# Mutations in a minibinder against a bacterial YcgL domain-containing protein

Target, a bacterial YcgL domain-containing protein: MQIDIYKSTKNGNKYLSVPVGTKVTELNLPEDIDPDILTLSPFKTRVKLDPNKPRVALDQEDVIRQIEKNGYAVHAAKIEITIGAGSSPRK

Starting binder: DNPINAKVTVTTPKEIITFDLVARVVKEEEDEETGEQILEVELTFVLRGRSYVLTARVPADADEEEFKDELREVLMFFGMDVLENN

A model of the two together, with the target as the first chain:
Amino acid sequence: MQIDIYKSTKNGNKYLSVPVGTKVTELNLPEDIDPDILTLSPFKTRVKLDPNKPRVALDQEDVIRQIEKNGYAVHAAKIEITIGAGSSPRK
Amino acid sequence: DNPINAKVTVTTPKEIITFDLVARVVKEEEDEETGEQILEVELTFVLRGRSYVLTARVPADADEEEFKDELREVLMFFGMDVLENN
Repeated sequence: MQIDIYKSTKNGNKYLSVPVGTKVTELNLPEDIDPDILTLSPFKTRVKLDPNKPRVALDQEDVIRQIEKNGYAVHAAKIEITIGAGSSPRK
Repeated sequence: DNPINAKVTVTTPKEIITFDLVARVVKEEEDEETGEQILEVELTFVLRGRSYVLTARVPADADEEEFKDELREVLMFFGMDVLENN
């Protein structure tokens, strides 16, 4: 299964994923859906889901279940990175 | 070049995972399409008893937040080996 992942512009830790080729604007989202996922930007396209290669930041089985049930998946991951004192991202 | 030492915390509704990561610039090259200088950054870390080496491509003029954004993207989609057969 391949998906397109969209990132909330309101909360960068929240994502909406859909099967490749799905138009997000045509989704029938429930009225009580998390309002943070109503404003999205494209994040990554054609991500292949493989339950045999689990990801740390994406629960692939849960995403597959949500897509099979609803045609979309809502998921979250926060990746916090703290760089040590005196470190530089350049050189 | 000095390696960059970082602490990474991944928080999902299912779990919270924290690990140390070392980032090292191993190459600088020019993107043939844009002419921009790109750093190849090697990321090394240990997770659940296994060592991993990943590569990120970071613009040479990236500030700290842009650097973190590139690392987040690589880490977001990183896949672990499956060990449940043992």

All structures and binding outcomes here were predicted by computer, and none was measured experimentally.

## Step 1: threonine 9 to isoleucine

Thr9, in the binder's first strand, made a backbone hydrogen bond with target Glu80. The mutant was a better predicted binder and became the parent sequence. Ile9 kept that bond, and the binder gained contacts with target Val56, Asp59 and Lys78. Isoleucine suits strands, but the position's own contacts did not explain the gain.

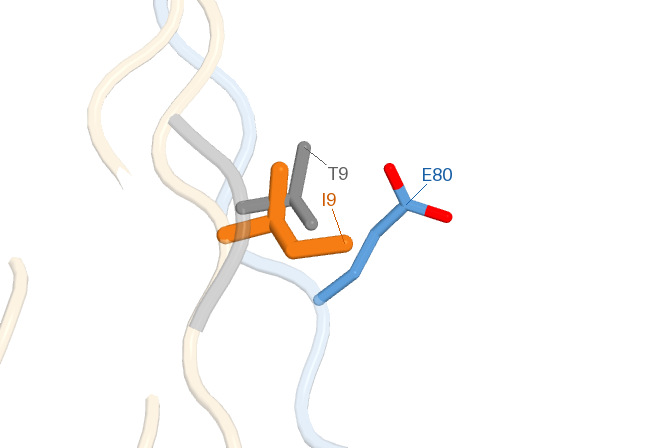
Threonine 9 to isoleucine beside target Glu80, with the old side chain gray, the new one orange and the target's residues blue. Here and below, any dashes link polar atoms that lie close in one sampled model; some don't hold up in repeat predictions, and the text doesn't count them.

## Step 2: asparagine 5 to leucine

In the same binder strand, Asn5 hydrogen-bonded through its backbone to target Gly84 and Ser87. This variant scored below the parent sequence and was dropped. Leu5 kept both bonds, so the cost may have lain elsewhere, where binder Asp81 lost a salt bridge to target Lys44 and binder Met80 left target His75.

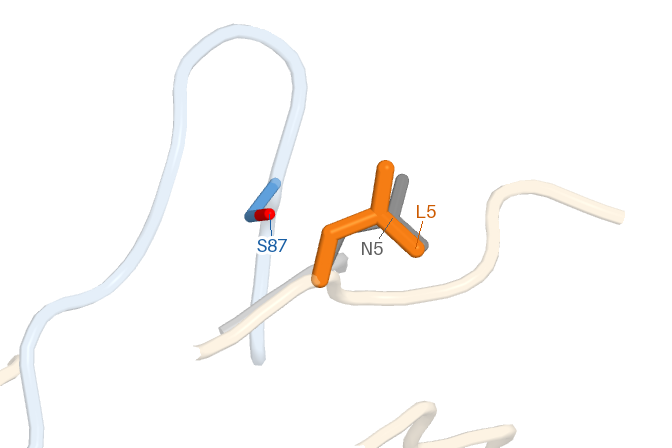
Asparagine 5 to leucine, with target Ser87.

## Step 3: valine 82 to serine

The binder's loop residue Val82 rested against target Lys53. The mutation gave a poorer predicted binder and was not kept. The small, polar serine found no lasting partner, and the contacts gained in step 1 disappeared, suggesting effects beyond the loop.

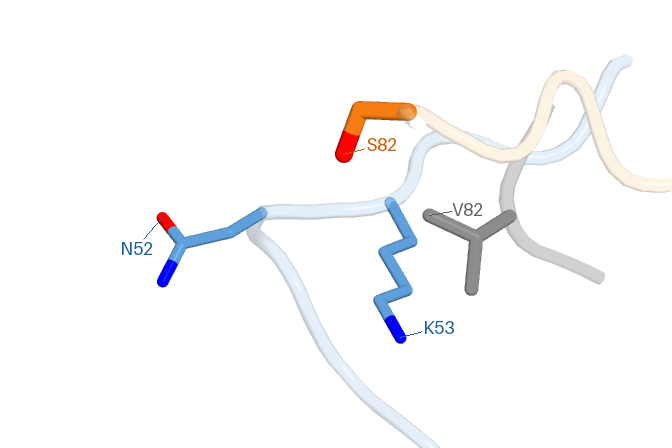
Valine 82 to serine near target Asn52 and Lys53, with the old binder overlaid on the new pose.

## Step 4: leucine 75 to isoleucine and valine 82 to tyrosine

Leu75, in the binder's helix, grazed target Ile79 and Ile81, while binder Val82 touched target Lys53. The pair scored about level with the parent sequence, which stayed. Ile75 packed on target Ile79, and the larger Tyr82 reached both Lys53 and Arg55, but the added contact brought no net benefit.

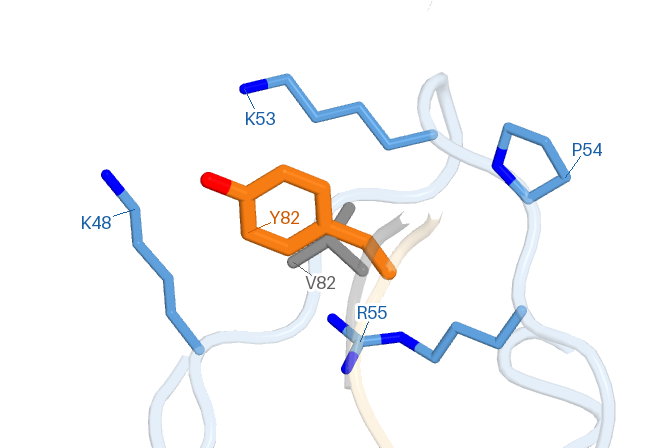
Valine 82 to tyrosine, with target Lys48, Lys53, Pro54 and Arg55.

## Step 5: proline 13 to glutamine, isoleucine 17 to valine and leucine 83 to methionine

Binder Pro13, in a loop, touched target Ala76, and Ile17, in the second strand, touched target Val56. The binder's loop residue Leu83 packed on target Pro54 and shared a backbone bond with it. Predicted binding was essentially unchanged, and the mutations were left behind. All three contacts faded, perhaps offset by new packing of binder Leu47 on target Val56 and binder Ile4 on target Ser87 and Ser88.

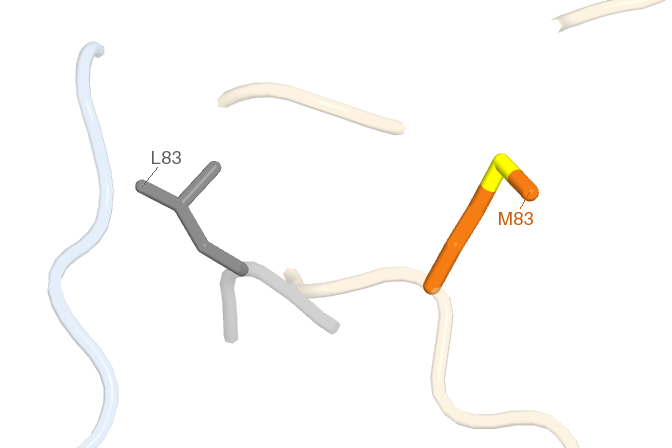
Leucine 83 to methionine, with the old binder overlaid on the new pose and no target residue near enough to draw.

## Step 6: asparagine 5 to leucine, phenylalanine 77 to aspartate and valine 82 to serine

Phe77, in the binder's helix, lay against target Phe43 and Lys44. Binder Asn5 still bonded to target Gly84 and Ser87, and Val82 touched target Lys53. Together the mutations scored above the parent sequence, and all were carried forward.

Asp77 formed a salt bridge with target Lys44, and binder Met80 picked up the contact with Phe43. Leu5 kept the Gly84 bond, and Ser82 only brushed the target. Since those two mutations had each hurt alone, pairing an acid with the lysine was the likeliest source of the gain, though Asp77 was never tried by itself.

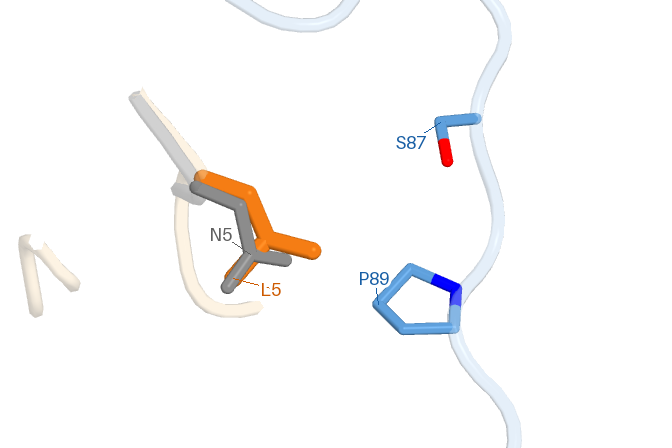
Asparagine 5 to leucine, with target Ser87 and Pro89.

## Step 7: leucine 75 to phenylalanine and methionine 76 to tyrosine

Binder Leu75 sat at the edge of target Ile79 and Ile81, and its helix neighbor Met76 nestled among target Tyr15, Phe43, Ala77 and Ile79. The double mutant was a poorer predicted binder and was set aside. Phe75 packed on target Ile79, and Tyr76 traded the Ala77 contact for a hydrogen bond to target Asn13. Two rigid rings may have shifted the helix, since binder Lys68 lost its bond to the backbone of target Ile81.

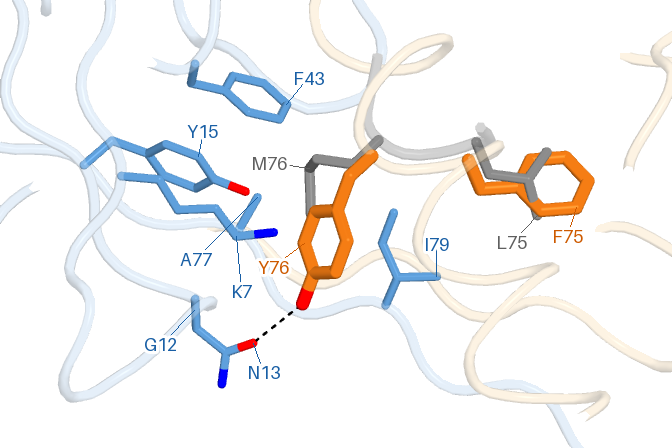
Methionine 76 to tyrosine and leucine 75 to phenylalanine, with target residues including Asn13, Tyr15, Phe43 and Ile79.

## Step 8: threonine 12 to lysine and phenylalanine 67 to tyrosine

Thr12, ending the binder's first strand, fitted against target Ala57 and Ala77, and the helix residue Phe67 touched target Ile83. The result scored below the parent sequence and went no further. Lys12 hydrogen-bonded to the backbone of target Arg55, Val56 and Leu58 but left Ala77, while Tyr67 exchanged target Ile83 for Pro89. The new bonds possibly did not repay the cost of confining a charge and losing nonpolar contacts.

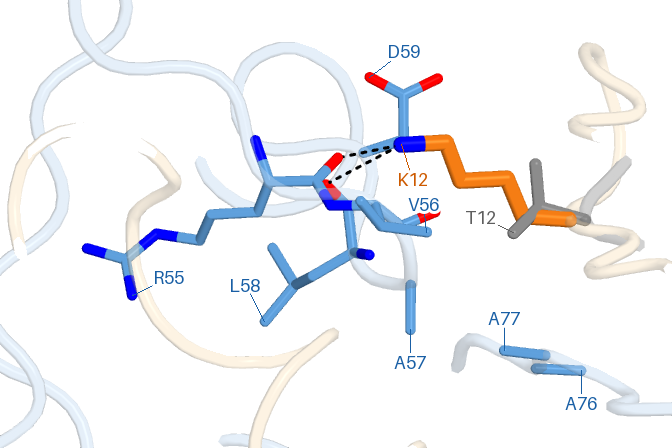
Threonine 12 to lysine, with target Arg55 through Asp59, Ala76 and Ala77.

## Step 9: isoleucine 17 to tyrosine and lysine 68 to tryptophan

Binder Ile17 touched target Val56. In the binder's helix, Lys68 lay across target Ile81 and Ile83 and bonded to the Ile81 backbone. Neither better nor poorer as a predicted binder, the variant was not adopted. Tyr17 stayed on Val56, and Trp68 added target Pro89 but gave up the hydrogen bond. Binder Glu64 and Phe67 both left target Ile83, so gains and losses may have canceled.

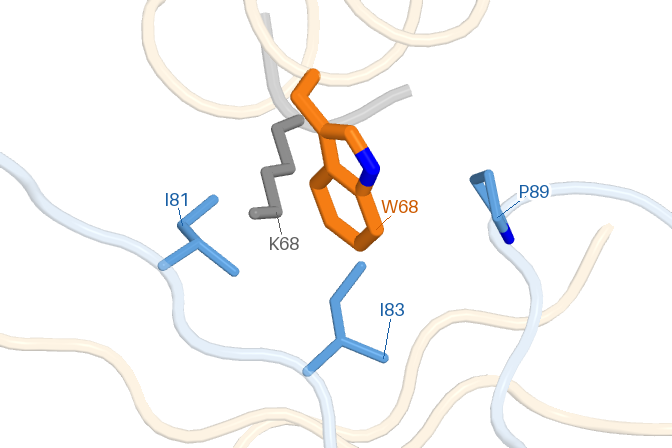
Lysine 68 to tryptophan, with target Ile81, Ile83 and Pro89.

## Step 10: lysine 14 to arginine, glutamate 64 to arginine and aspartate 77 to proline

The binder's loop residue Lys14 touched target Asp59, Glu64 touched target Ile83, and Asp77 paired with target Lys44. This combination scored below the parent sequence and was discarded. Arg14 formed a salt bridge with Asp59 and Arg64 stayed on Ile83, but Pro77 could not pair with the lysine. Proline may also have distorted the helix, as binder Gly79 lost its backbone bonds to target Val56 and Ala57.

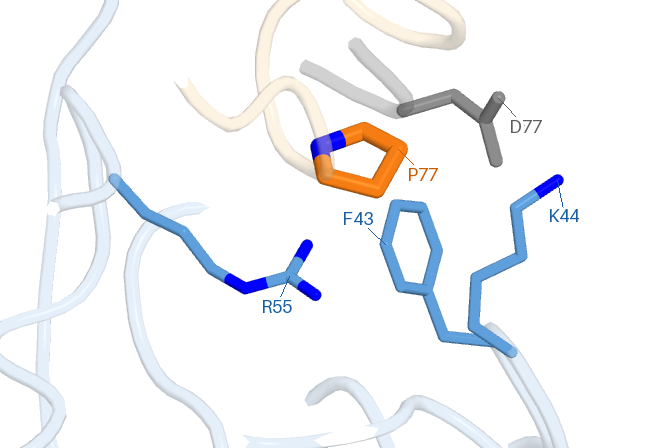
Aspartate 77 to proline, with target Phe43, Lys44 and Arg55.

## Step 11: threonine 12 to serine and glutamate 84 to methionine

Binder Thr12 contacted target Ala57 and Ala77, whereas the loop residue Glu84 only skimmed target Lys53. A poorer predicted binder resulted, so the parent sequence stood. Ser12 left both alanines, binder Val10 also lost Ala57, and Met84 found no stable contact. Threonine's methyl group probably helped fill this spot, although losing an acid near Lys53 could have mattered too.

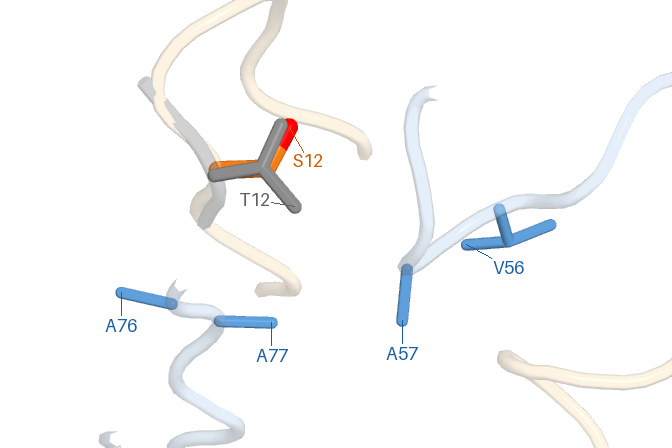
Threonine 12 to serine, with target Val56, Ala57, Ala76 and Ala77.

## Step 12: leucine 5 to asparagine and isoleucine 9 to threonine

Binder Leu5 and Ile9 made backbone bonds with target Gly84 and Glu80, respectively. Restoring the starting residues scored about the same, and the parent sequence was retained. Both bonds survived, as expected of main-chain pairing. Either these side chains mattered little by now, or the opposite effects seen in steps 1 and 2 canceled.

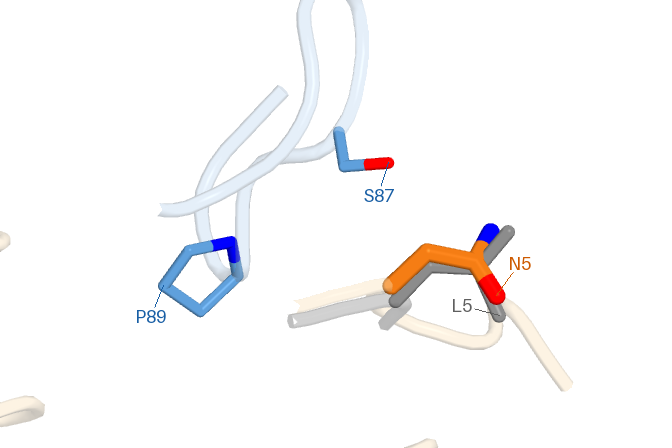
Leucine 5 to asparagine, with target Ser87 and Pro89.

## Step 13: alanine 6 to leucine, isoleucine 9 to methionine and phenylalanine 78 to methionine

In the binder's first strand, Ala6 touched target Ile83 and Ile9 bonded to target Glu80, while the helix residue Phe78 grazed target Val56. The triple mutant fell below the parent sequence in score and was not retained. Leu6 reached target Ile81 as well, Met9 added packing on Glu80, and Met78 had no lasting contact. Binder Phe67 lost target Ile83, possibly crowded out by the leucine.

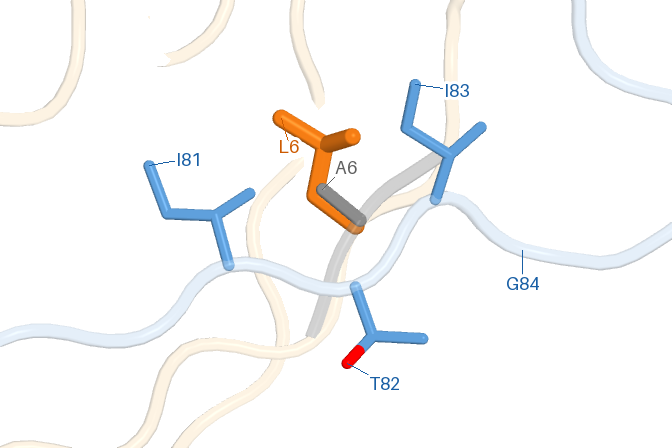
Alanine 6 to leucine, with target Ile81, Thr82, Ile83 and Gly84.

## Step 14: isoleucine 17 to valine and threonine 55 to isoleucine

Binder Ile17 packed on target Val56, and Thr55, in the binder's fourth strand, had no regular partner on the target. The variant was a better predicted binder and became the parent sequence. Val17 still touched Val56, Ile55 stayed clear of the target, and no contacts were gained. The interface did not explain the result; an effect on the binder's own fold was possible.

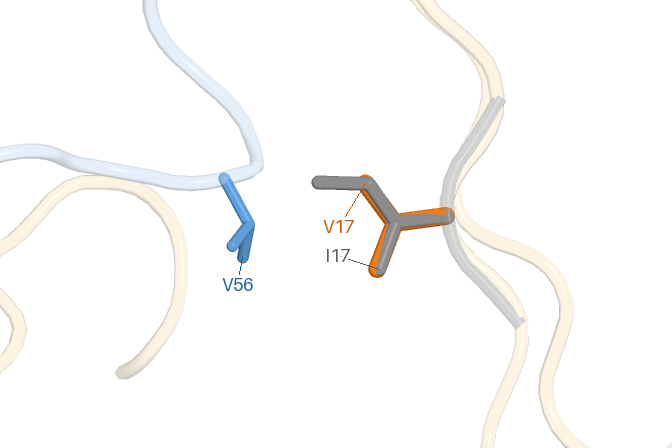
Isoleucine 17 to valine, with target Val56.

## Step 15: leucine 75 to phenylalanine, phenylalanine 78 to leucine and methionine 80 to leucine

Binder Leu75 lightly touched target Ile79 and Ile81, and Phe78 skimmed target Val56. Binder Met80 filled a pocket of target Ile5, Tyr15, Phe43, Ala57, Leu58 and His75. These mutations scored far below the parent sequence and were dropped.

Phe75 and Leu78 packed more closely on their target neighbors, but Leu80 left the pocket for target Pro54, and binder Gly79 lost its backbone bonds to target Val56 and Ala57. The emptied pocket seemed the likeliest cause, as branched leucine lacks methionine's reach, but the three mutations were not separated.

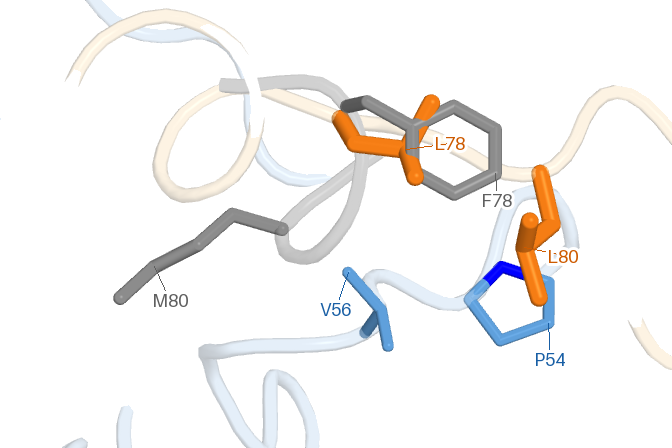
Methionine 80 to leucine and phenylalanine 78 to leucine near target Pro54 and Val56, with the old binder overlaid on the new pose.

## Step 16: alanine 6 to leucine and methionine 80 to phenylalanine

Binder Ala6 only brushed target Ile81 through Gly84, while Met80 occupied its pocket. This pair made a poorer predicted binder and was not carried forward. Phe80 kept the pocket contacts and added target Lys44, but binder Met76 lost target Tyr15 and Phe43. Leu6 packed on target Ile81 and Ile83, and binder Phe67 again lost Ile83. Each larger side chain may have displaced a neighbor.

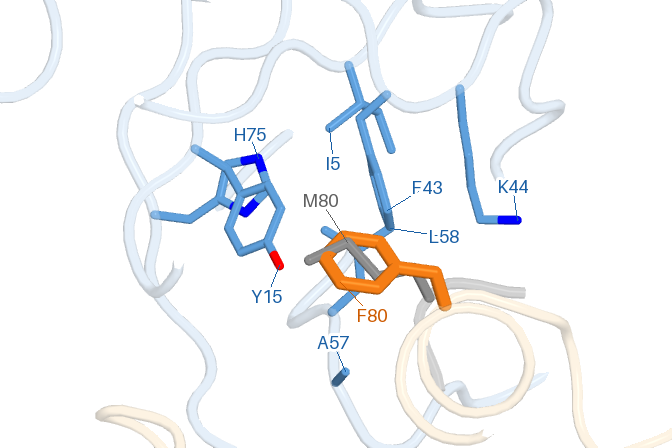
Methionine 80 to phenylalanine, with target Ile5, Tyr15, Phe43, Lys44, Ala57, Leu58 and His75.

## Step 17: isoleucine 9 to lysine and aspartate 77 to threonine

Binder Ile9 made its backbone bond with target Glu80, and Asp77 held the salt bridge to target Lys44. The variant was a far poorer predicted binder, leaving the parent sequence in place. Lys9 kept its bond and packed on Glu80. Thr77 offered Lys44 a hydrogen bond but no charge, and binder Met76 lost target Ala77 and Ile79. As in step 10, this suggested that the acid mattered, though Lys9 may have contributed.

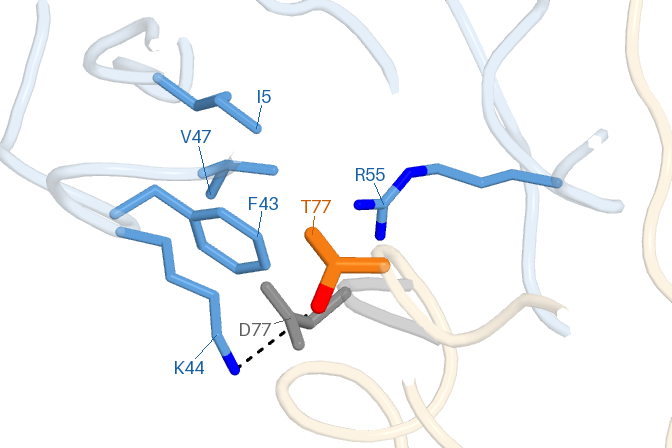
Aspartate 77 to threonine near target Ile5, Phe43, Lys44, Val47 and Arg55, with the old binder overlaid on the new pose.

## The final design and what the target wants

The best design came from step 14 and carried Leu5, Ile9, Val17, Ile55, Asp77 and Ser82. It scored far above the starting binder, with a confidently predicted interface.

Final binder: DNPILAKVIVTTPKEIVTFDLVARVVKEEEDEETGEQILEVELTFVLRGRSYVLIARVPADADEEEFKDELREVLMDFGMDSLENN

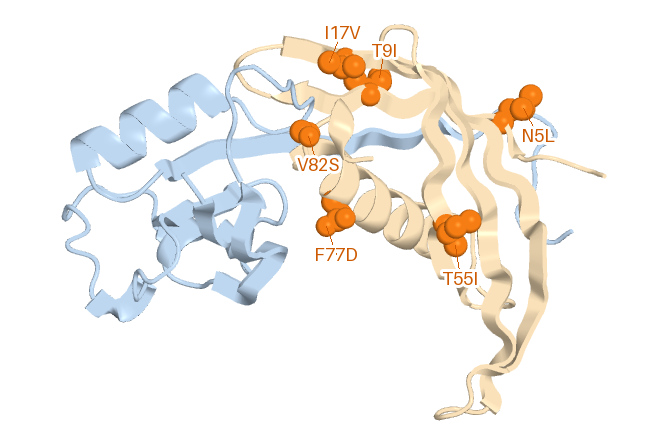
The final complex, with the target pale blue, the binder pale orange and side chains that differ from the start as orange spheres.

The predictions favored a binder strand paired through its backbone, with positions 5, 7, 9 and 11 bonded to target Gly84, Thr82, Glu80 and Lys78. Along it, they favored a small residue at 6 and a compact threonine at 12, against target Ala57 and Ala77.

In the binder's helix, the favored arrangement placed flexible methionines at 76 and 80 against target Tyr15 and Phe43, with an acid at 77 facing target Lys44. Binder Gly79 bonded to the backbone of target Val56 and Ala57, binder Lys68 and Arg72 bonded to that of target Ile81 and Ile79, and binder Phe67 covered target Ile83.

Most evidence came from combined mutations, but the predictions argued against losing the charge at binder position 77, putting leucine at 80, or adding bulk at 6, 75, 76 or 80. Extra contacts at one position often came with losses at another.